The target is an acyl carrier protein from Paracoccaceae: MPEVEHTLRNLTAKILSVESDRISREASFAEGLGIDSLDSVELQMAYEEAFEIEITDSDAGRLVTFGQAVDHVRSLLAAQGPSSPEGEERTAA

The starting binder is an antibody Fv: VH: EVQLQESGPGLVKPSQSLSLTCTVTGYSITAGYIWNWLRQLPGNKLEWMGYINYRGKIYYNPSLKRRISITRDTSKNQFFLQLNSVTTEDTATYYCARADRARTLAMDYWGQGTSVTVSS VL: DIQMTQTTSSLSASLGDRVTISCRASQDIIEFVNWYQQKPDGTVKLLIYYTSYLQSGVPSRFSGSGSGTDYSLTISNLDQDDIATYFCQQSFSKPFTFGGGTKLEIK

Structure prediction before any mutation:
Amino acid sequence: MPEVEHTLRNLTAKILSVESDRISREASFAEGLGIDSLDSVELQMAYEEAFEIEITDSDAGRLVTFGQAVDHVRSLLAAQGPSSPEGEERTAA
Amino acid sequence: EVQLQESGPGLVKPSQSLSLTCTVTGYSITAGYIWNWLRQLPGNKLEWMGYINYRGKIYYNPSLKRRISITRDTSKNQFFLQLNSVTTEDTATYYCARADRARTLAMDYWGQGTSVTVSS
Amino acid sequence: DIQMTQTTSSLSASLGDRVTISCRASQDIIEFVNWYQQKPDGTVKLLIYYTSYLQSGVPSRFSGSGSGTDYSLTISNLDQDDIATYFCQQSFSKPFTFGGGTKLEIK
């Protein structure tokens, strides 16, 4: 899912009005990108809408860097579907 | 392999309801993805009608919101479209399609389409 | 609603050609553009998602590009199997919307 990081970088760049090359995986949202609490809410909503995921407020508070946000979104995409926990998918053959 | 197949009446009279079924094979509609209804109106006008996701959450195109209903039967692995109070302007080819959250909701599998004519 | 415009409704080209199909959005859609192929029998296939990512099983002679409001699909080495109508679609904001389509014919 390399497109996830690219998508998140583009969203972040647009919402914060910064060049995408400033948004490395190590870039911190607060210190490096200078976001405030309104920016944080806007980013979270944009990420959730783009991938139809739910980011809890508890988890959002732990996401200090862009790279952490990317990894969390990838984790949510795997955990919230697509997944095949049902036996009917596994009985094909 | 995942397959989607639309079915339903090809002819509906004005003021009645249009009801279609999408039958999904090869993947459980509750296991993931987003399950869409679309239509192609005359003149190549593709219109997104709405979707139901794997958890049962529903979104409708606001242009149809008062007339459209999307539901599902998870035991049959099917999801349904109902469009009420149809007119001749609802004559179209109707499609169901699966969308992938990881691909920014791109629709990676489509049914073959079913033609519906609204006529007296 | 975001309007997607494909100003070229029909395009005629020769086998082996390179063709480019354009799509314009009424506002910045941050590369949330998908491209679909509709064959004459009505079947629809995803070609490109998020502007430039090639869908699995799609030949590499298909490519996509763009940013902001202007996007394009390029088909290189045009083949008989490419006779179809091509649609762009934005997935940035609901309701999702499509361009009017570009019909590709082989002369």
């Amino acid at each position: 899912m390399p497109e996830v990081e690219h998508t998140l970088r583009n969203l972040t760049a647009k919402i914060l009005s910064v060049e995408s090359d400033r948004i490395s995986r190590e870039a911190s949202f607060a210190e490096g990108l200078g976001i405030d609490s309104l920016d944080s809410v806007e980013l979270q909503m944009a990420y959730e809408e783009a991938f139809e995921i739910e980011i809890t407020d508890s988890d959002a508070g732990r996401l200090v860097t862009f790279g952490q946000a990317v990894d969390h979104v990838r984790s949510l995409l795997a955990a919230q579907g697509p997944s095949s926990p049902e036996g009917e998918e596994r009985t094909a053959a | 392999e995942v397959q989607l197949q639309e079915s339903g009446p090809g002819l509906v009279k004005p003021s009645q309801s249009l009801s279609l079924t999408c039958t999904v094979t090869g993947y459980s509609i509750t296991a993931g993805y987003i399950w869409n209804w679309l239509r192609q109106l005359p003149g190549n006008k593709l219109e997104w009608m709405g979707y139901i996701n794997y958890r049962g959450k529903i979104y409708y195109n606001p242009s149809l919101k008062r007339r459209i209903s999307i539901t599902r039967d998870t035991s049959k692995n099917q999801f349904f479209l109902q469009l009420n109070s149809v007119t001749t302007e609802d004559t179209a080819t109707y499609y169901c399609a699966r969308a992938d959250r990881a691909r920014t909701l791109a629709m990676d599998y489509w049914g073959q389409g079913t033609s519906v004519t609204v006529s007296s | 609603d975001i309007q997607m415009t494909q100003t070229t409704s029909s395009l005629s080209a020769s086998l082996g050609d390179r063709v480019t199909i354009s799509c314009r959005a009424s506002q910045d859609i941050i590369e949330f553009v998908n491209w679909y192929q509709q064959k004459p029998d009505g079947t629809v296939k995803l070609l490109i998602y998020y502007t430039s990512y090639l869908q699995s099983g799609v030949p590499s002679r298909f490519s996509g590009s763009g940013s902001g409001t202007d996007y394009s699909l390029t088909i290189s080495n045009l083949d008989q199997d490419d006779i179809a109508t091509y649609f762009c679609q934005q997935s940035f904001s609901k309701p999702f919307t499509f361009g009017g389509g570009t019909k590709l014919e082989i002369k």

Binder residues carry the prefix H: (heavy chain) or L: (light chain), target residues have none, and numbering is sequential along each chain. The site takes in the target's N-terminal helix, an acidic stretch from Glu49 to Glu54, and the segment from Leu76 to Pro82.

The light chain lies along that first helix, where L:Phe32 rests against Thr7, Leu11 and Ala50, and L:Asp28 pairs with Lys14. On the heavy chain, H:Tyr51 and H:Asn53 hydrogen-bond to Glu52, H:Arg55 pairs with Glu54, and H:Arg101 touches Phe51, Glu52, Leu77 and Gln80. All structures here are predictions, and every effect comes from comparing modelled interfaces, with nothing measured.

The first step puts serine in place of H:Tyr51, in CDR-H2. Computed binding goes down sharply. Tyrosine lies against Glu52 and hydrogen-bonds to it, whereas serine makes no lasting contact, presumably being too short. H:Asn53 loses its bond to Glu52 too, and a new salt bridge from L:Lys94 to that glutamate does not compensate. The starting design remains the current lead.

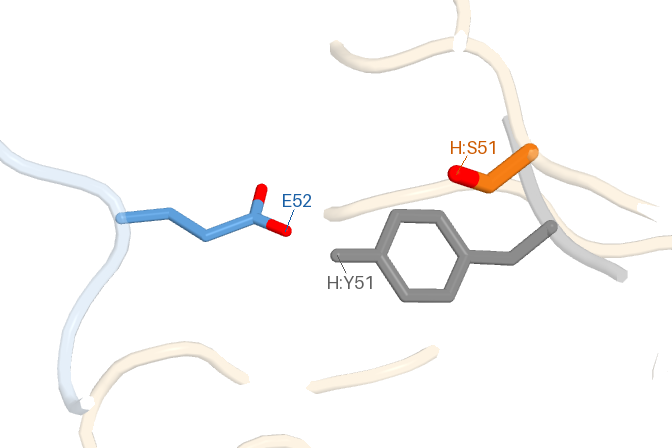
Serine in place of H:Tyr51 near Glu52, with the old side chain gray, the new one orange and the target's residues blue. Here and below, any dashes link polar atoms that lie close in one sampled model; only those that persist from model to model count as bonds in the text.

Tyrosine in place of L:Phe92, in CDR-L3, is predicted to boost binding. The phenylalanine has no stable contact, but tyrosine settles against Lys14, and H:Thr104 gains a contact with Thr7. A ring tipped with a hydroxyl plausibly suits lysine, whose greasy stem ends in a charge. This variant becomes the current lead.

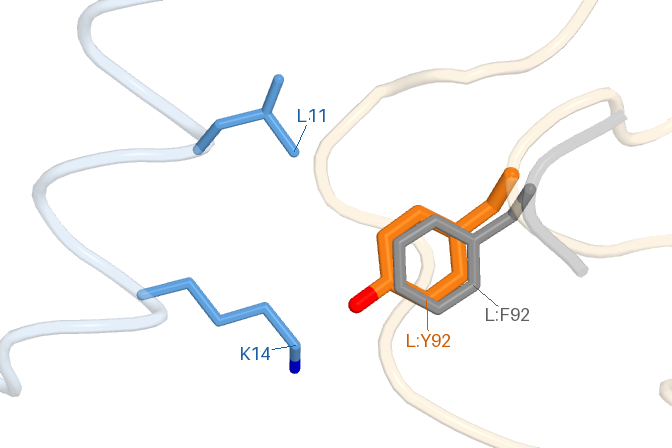
Tyrosine in place of L:Phe92, with Leu11 and Lys14.

The next step combines leucine in place of H:Tyr33, histidine in place of H:Tyr51 and methionine in place of H:Arg55. The predicted effect is negative. Histidine keeps the hydrogen bond to Glu52 without tyrosine's close fit, methionine touches Glu54 but cannot form a salt bridge, and leucine gives up a faint contact with Gln80. The binder also shifts, and L:Glu31 loses its bond to Asn10. No single change can be blamed, and all are dropped.

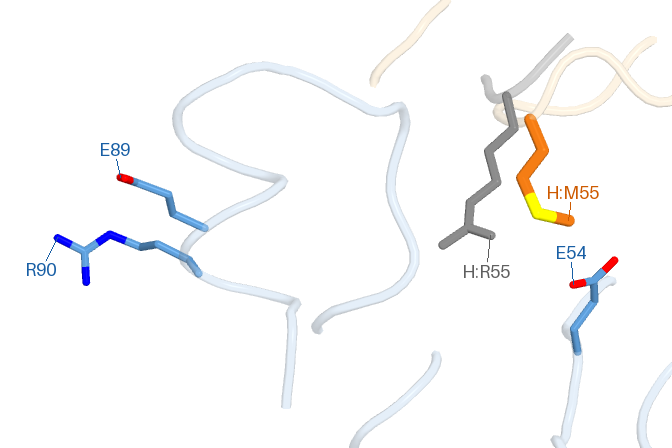
Methionine in place of H:Arg55, with Glu54, Glu89 and Arg90.

With phenylalanine in place of both H:Ala31 and H:Tyr33, and valine in place of H:Arg101, the design is expected to be a much weaker binder. The model cannot place it reliably, so only the old contacts can guide us. The first two residues merely graze the region around Gln80, while the arginine spans four target residues and bonds to the Glu52 backbone. Valine lacks that reach, making it the likeliest culprit.

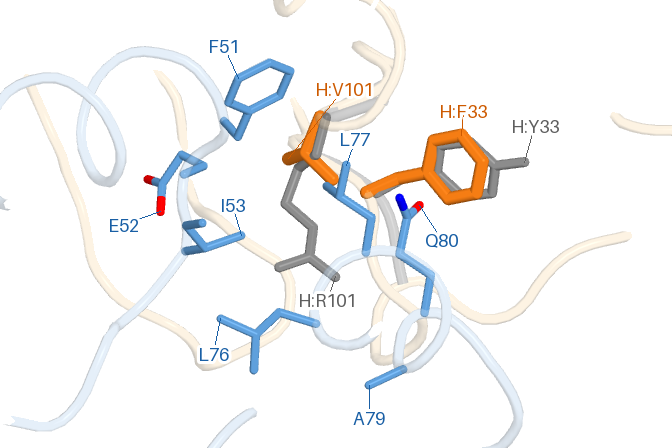
Valine in place of H:Arg101 and phenylalanine in place of H:Tyr33, laid onto the earlier design's pose near Phe51, Glu52, Leu77 and Gln80.

Phenylalanine in place of H:Tyr54 leaves computed binding about level. In the current lead the tyrosine has no persistent contact, while the new ring lies against Gln80, Gly81 and Pro82. However, the binder moves and H:Leu105 leaves Phe51, so gain and loss may cancel. The change is not kept.

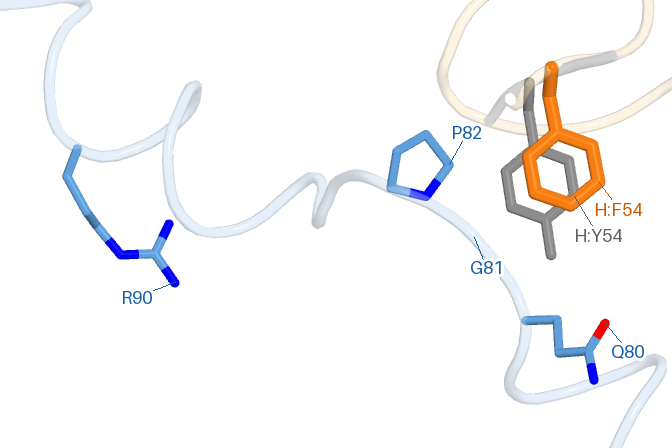
Phenylalanine in place of H:Tyr54, with Gln80, Gly81 and Pro82.

Now take glutamine in place of H:Tyr51, lysine in place of H:Asn53 and tyrosine in place of L:Phe32. The predicted effect is strongly negative, and no trustworthy arrangement of the complex emerges. Two changes alter the residues around Glu52, and the third adds a hydroxyl to a ring that sat on the largely nonpolar patch of Thr7, Leu11 and Ala50. Either disturbance could matter, and the current lead stands.

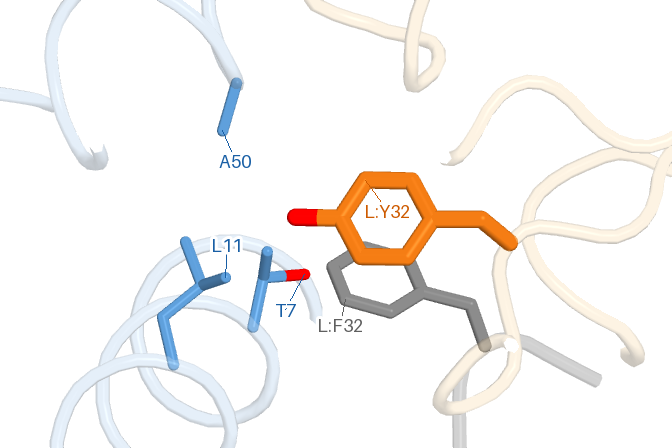
Tyrosine in place of L:Phe32, with Thr7, Leu11 and Ala50.

Threonine in place of H:Ala31, arginine in place of H:Tyr51 and tryptophan in place of H:Arg101 are together predicted to diminish binding greatly. Again the docking is too uncertain to interpret. H:Ala31 only skims Gln80 and Gly81, but the other two both hold Glu52. Arginine might seem a natural partner for that glutamate, yet its charge does not rescue this combination, which is discarded.

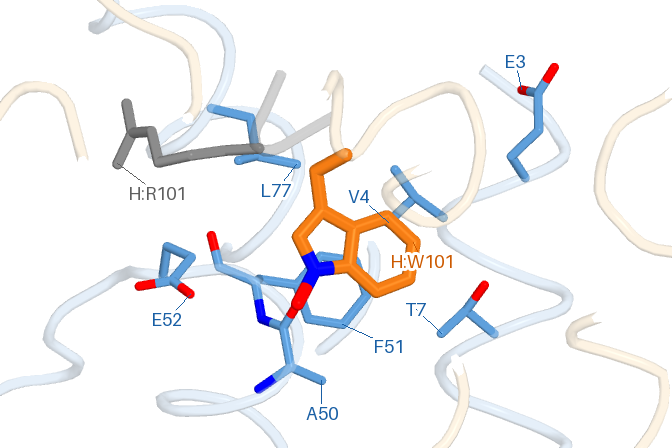
Tryptophan in place of H:Arg101, with Phe51, Glu52, Leu77 and nearby target residues.

Another step brings tryptophan in place of H:Tyr54, glutamate in place of L:Ile30 and arginine in place of L:Tyr49. Computed binding goes down steeply, and the binder's position becomes uncertain. H:Tyr54 has no firm contact to lose, but L:Ile30 covers Asn10, Leu11 and Lys14, and the framework residue L:Tyr49 touches and hydrogen-bonds to Glu3. Both new charges look complementary on paper, but may be poor substitutes for a close fit. None of the changes is kept.

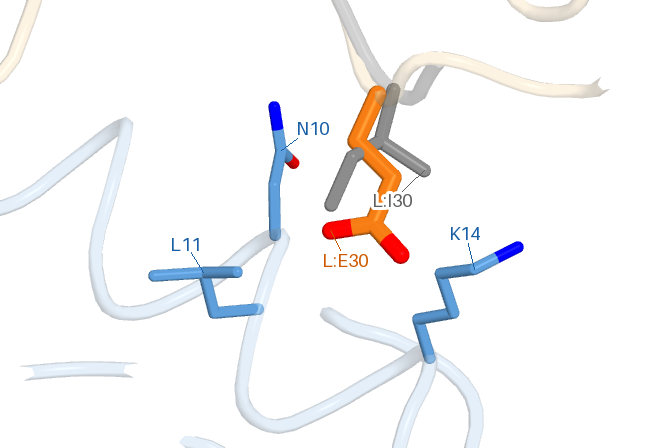
Glutamate in place of L:Ile30, laid onto the earlier design's pose beside Asn10, Leu11 and Lys14.

Phenylalanine in place of H:Tyr54 returns, now with lysine in place of H:Tyr59 and serine in place of H:Ala102. The predicted effect is positive. The binder shifts, and the phenylalanine meets Gln80. Lysine trades a light touch on Glu52 for one on Glu49, while serine, like alanine, brushes Met1, Glu3, Val4 and Leu77. Extra positive charge near the acidic stretch may help, but these slight contacts do not settle the cause. All three changes enter the current lead.

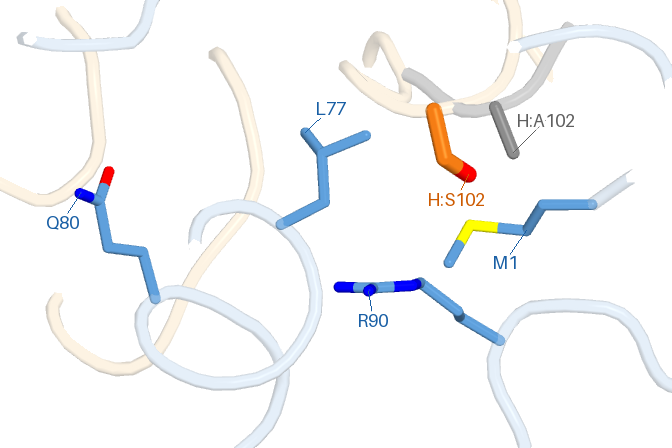
Serine in place of H:Ala102, with Met1, Leu77, Gln80 and Arg90.

With threonine in place of H:Phe54, proline in place of H:Thr104 and isoleucine in place of H:Tyr109, computed binding goes up. Proline, in CDR-H3, sits against Phe51, whereas H:Thr104 only grazed Thr7 and Ala50. The new H:Thr54 has less contact with Gln80, and position H:109 stays clear of the target. Elsewhere H:Lys59 gains a salt bridge to Glu52, and backbone hydrogen bonds link L:Ile30 with Asn10 and L:Lys94 with Glu49, although H:Leu105 leaves Phe51. The three changes share the credit and are carried forward as the current lead.

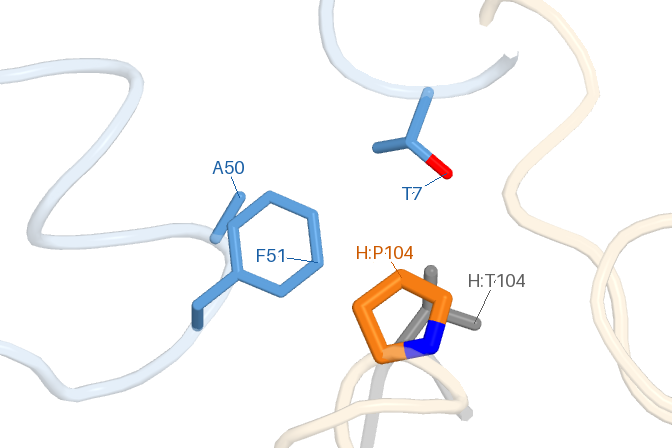
Proline in place of H:Thr104, with Thr7, Ala50 and Phe51.

Arginine in place of H:Tyr27, glutamine in place of H:Tyr33 and leucine in place of L:Phe32 give what is expected to be a far weaker binder. Both tyrosines rested on Pro82, where arginine now offers a bond to the backbone and glutamine only a glancing touch. Leucine keeps Thr7 but loses Leu11 and Ala50, and the bond from L:Glu31 to Asn10 disappears. Removing three aromatic rings probably leaves too much nonpolar surface uncovered, and the set is rejected.

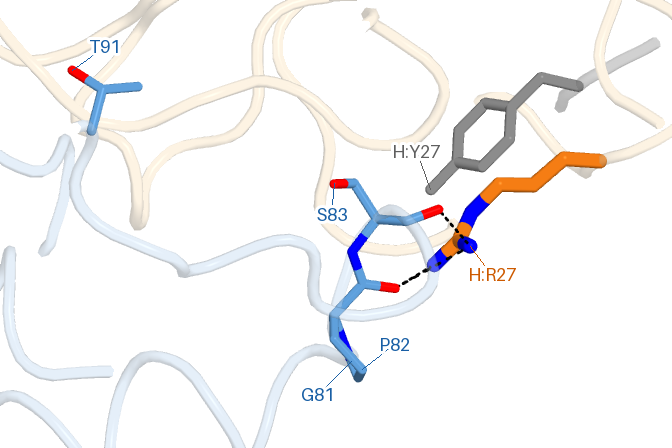
Arginine in place of H:Tyr27, with Gly81, Pro82 and Ser83.

Alanine in place of H:Pro104 is predicted to diminish binding. The contact with Phe51 vanishes, the binder shifts and L:Ile30 loses its backbone bond to Asn10, although H:Arg103 gains a salt bridge to Glu3. This lone change supports a role for the proline, which stays. Its ring probably both fits against Phe51 and stiffens the loop.

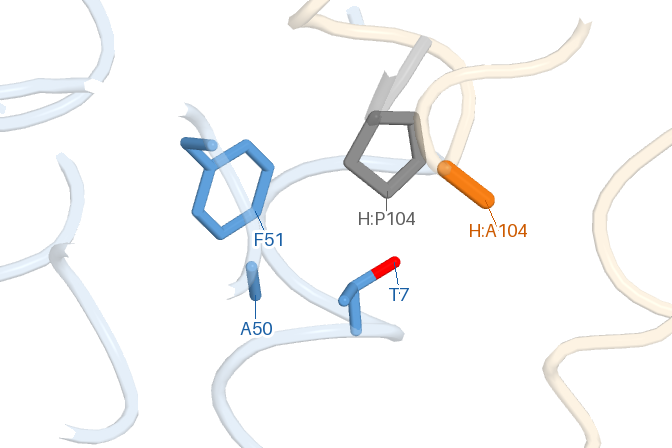
Alanine in place of H:Pro104, with Thr7, Ala50 and Phe51.

For arginine in place of H:Lys59, the predicted effect is roughly neutral. Lysine bridges both Glu49 and Glu52, while arginine bridges only Glu49, and H:Arg101 loses its bond to the Gln80 backbone. Either positive side chain apparently serves, and the current lead retains lysine.

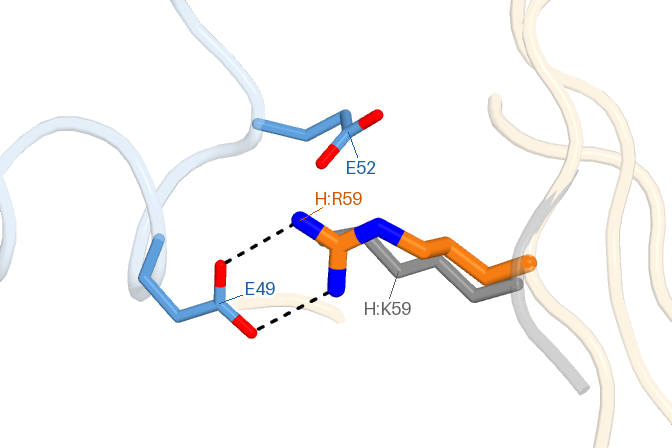
Arginine in place of H:Lys59, with Glu49 and Glu52.

Computed binding hardly moves with tyrosine in place of H:Ala31. Alanine just reaches Gln80 and Gly81, and the larger ring lies against Gly81 and Pro82. Extra contact at this probably flexible edge of the site seems to be worth little, and the change is not adopted.

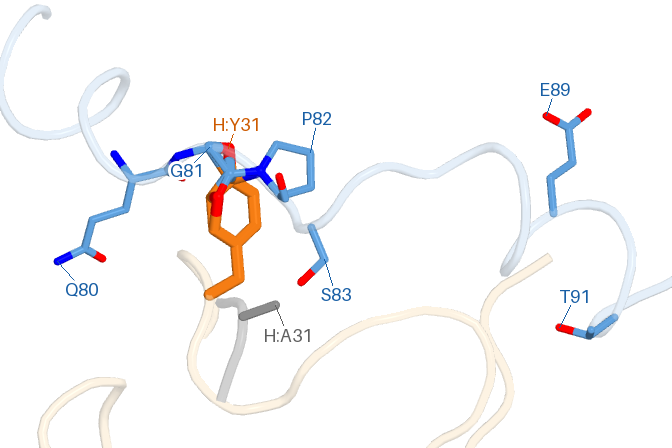
Tyrosine in place of H:Ala31, with Gln80, Gly81, Pro82 and Ser83.

The following step uses serine in place of H:Gly32, tyrosine in place of H:Lys57 and arginine in place of L:Tyr53. Computed binding goes down. Serine swaps faint contacts with Gln80 and Gly81 for one with Ala79, and tyrosine forfeits the lysine's salt bridge to Glu54. Where L:Tyr53 lay against Glu3 and bonded to His6, arginine scarcely meets Glu3 despite its opposite charge. The binder shifts as well, so the cost may be spread over several places. The current lead is unchanged.

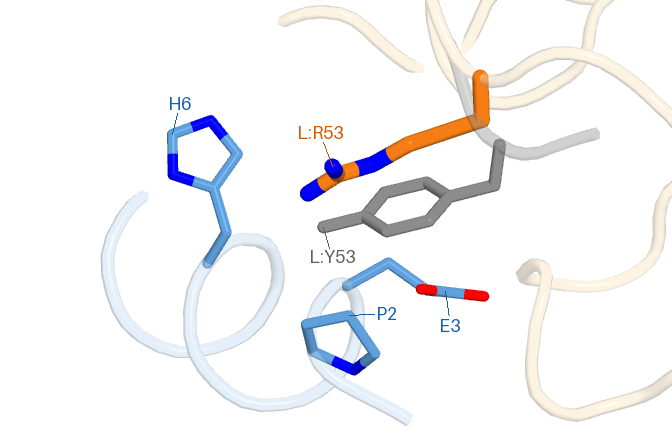
Arginine in place of L:Tyr53, with Pro2, Glu3 and His6.

Lysine in place of H:Arg55 makes no clear difference to predicted binding. The salt bridge to Glu54 survives, suggesting that charge matters more here than shape. H:Arg101 again loosens its hold on Gln80 with no evident cost, so that contact may be dispensable. H:Arg55 is retained.

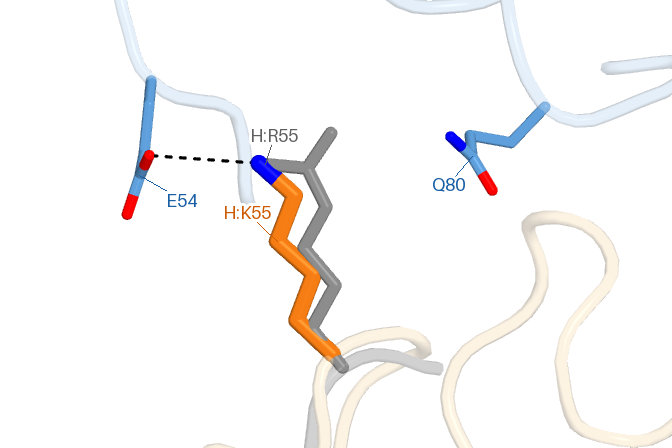
Lysine in place of H:Arg55, with Glu54 and Gln80.

With phenylalanine in place of H:Arg103, the predicted effect is heavily negative. The arginine only brushes Glu3 and the phenylalanine finds no stable partner, so local contacts do not explain so large a drop. The binder shifts, H:Arg101 leaves Leu77, and both L:Ile30 and L:Glu31 lose their bonds to Asn10. Perhaps the arginine supports the loop's shape or attracts the acidic target from a distance, and it remains in the current lead.

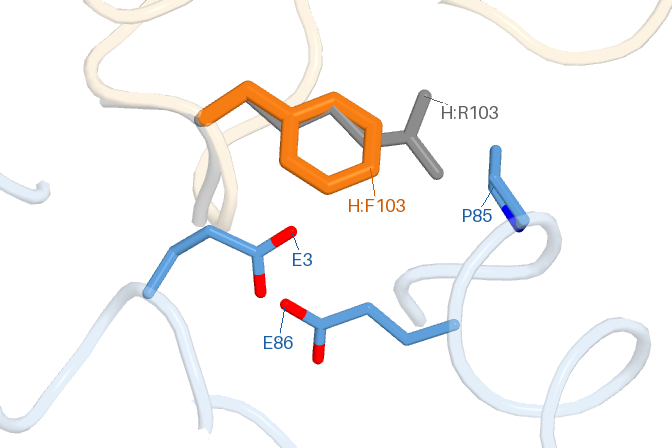
Phenylalanine in place of H:Arg103, with Glu3, Pro85 and Glu86.

Methionine in place of L:Ile30 is expected to make a weaker binder. It keeps the backbone bond to Asn10 and the contact with Lys14, but loses isoleucine's snug fit against Asn10 and Leu11. As the binder shifts, L:Glu31 releases Asn10 and L:Tyr92 leaves Lys14. The branched shape therefore seems to matter beyond hydrophobicity, and isoleucine stays.

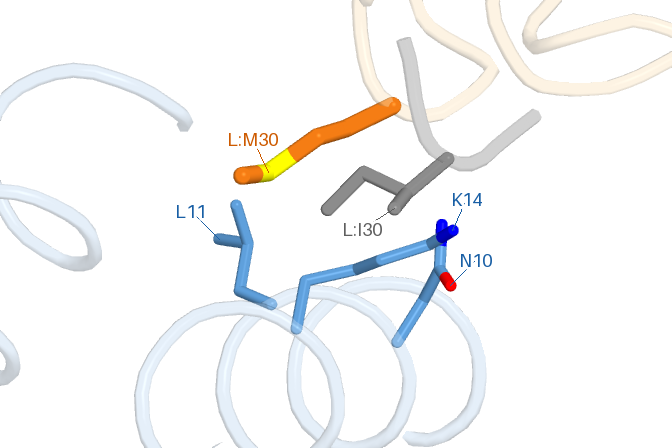
Methionine in place of L:Ile30, with Asn10, Leu11 and Lys14.

The best design overall carries H:Thr54, H:Lys59, H:Ser102, H:Pro104, H:Ile109 and L:Tyr92. It is modelled with confidence and is predicted to bind far more strongly than the starting design.

Its sequence is: VH: EVQLQESGPGLVKPSQSLSLTCTVTGYSITAGYIWNWLRQLPGNKLEWMGYINTRGKIKYNPSLKRRISITRDTSKNQFFLQLNSVTTEDTATYYCARADRSRPLAMDIWGQGTSVTVSS VL: DIQMTQTTSSLSASLGDRVTISCRASQDIIEFVNWYQQKPDGTVKLLIYYTSYLQSGVPSRFSGSGSGTDYSLTISNLDQDDIATYFCQQSYSKPFTFGGGTKLEIK

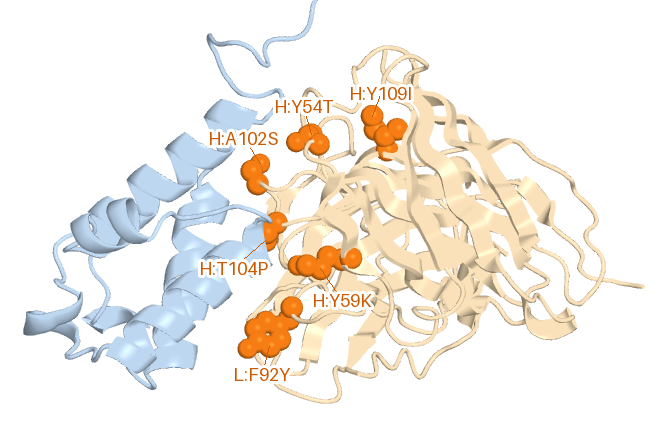
The whole final complex, with the target pale blue, the binder pale orange and the side chains that differ from the start as orange spheres.

On the acidic stretch, the predictions favor tyrosine at H:51 to hold Glu52, surrounded by positive side chains at H:55, H:57 and H:59 that meet Glu54, Glu52 and Glu49. Lysine and arginine serve about equally at H:55 and H:59. In CDR-H3 they favor proline at H:104 against Phe51 and arginine at H:103, despite its slight contact. The long reach of H:Arg101 also looks important, though it is only ever replaced alongside other changes.

Along the N-terminal helix, the predictions favor shape: branched isoleucine at L:30 and tyrosine at L:92 around Asn10, Leu11 and Lys14. Evidence from combined changes also supports keeping phenylalanine at L:32 and the tyrosines at L:49 and L:53. The modelled complexes argue against shrinking these residues, trading a well-fitted side chain for a seemingly complementary charge, or disturbing the hydrogen bonds to Asn10. Adding ring contact around Gly81 and Pro82 brings no clear predicted gain by itself.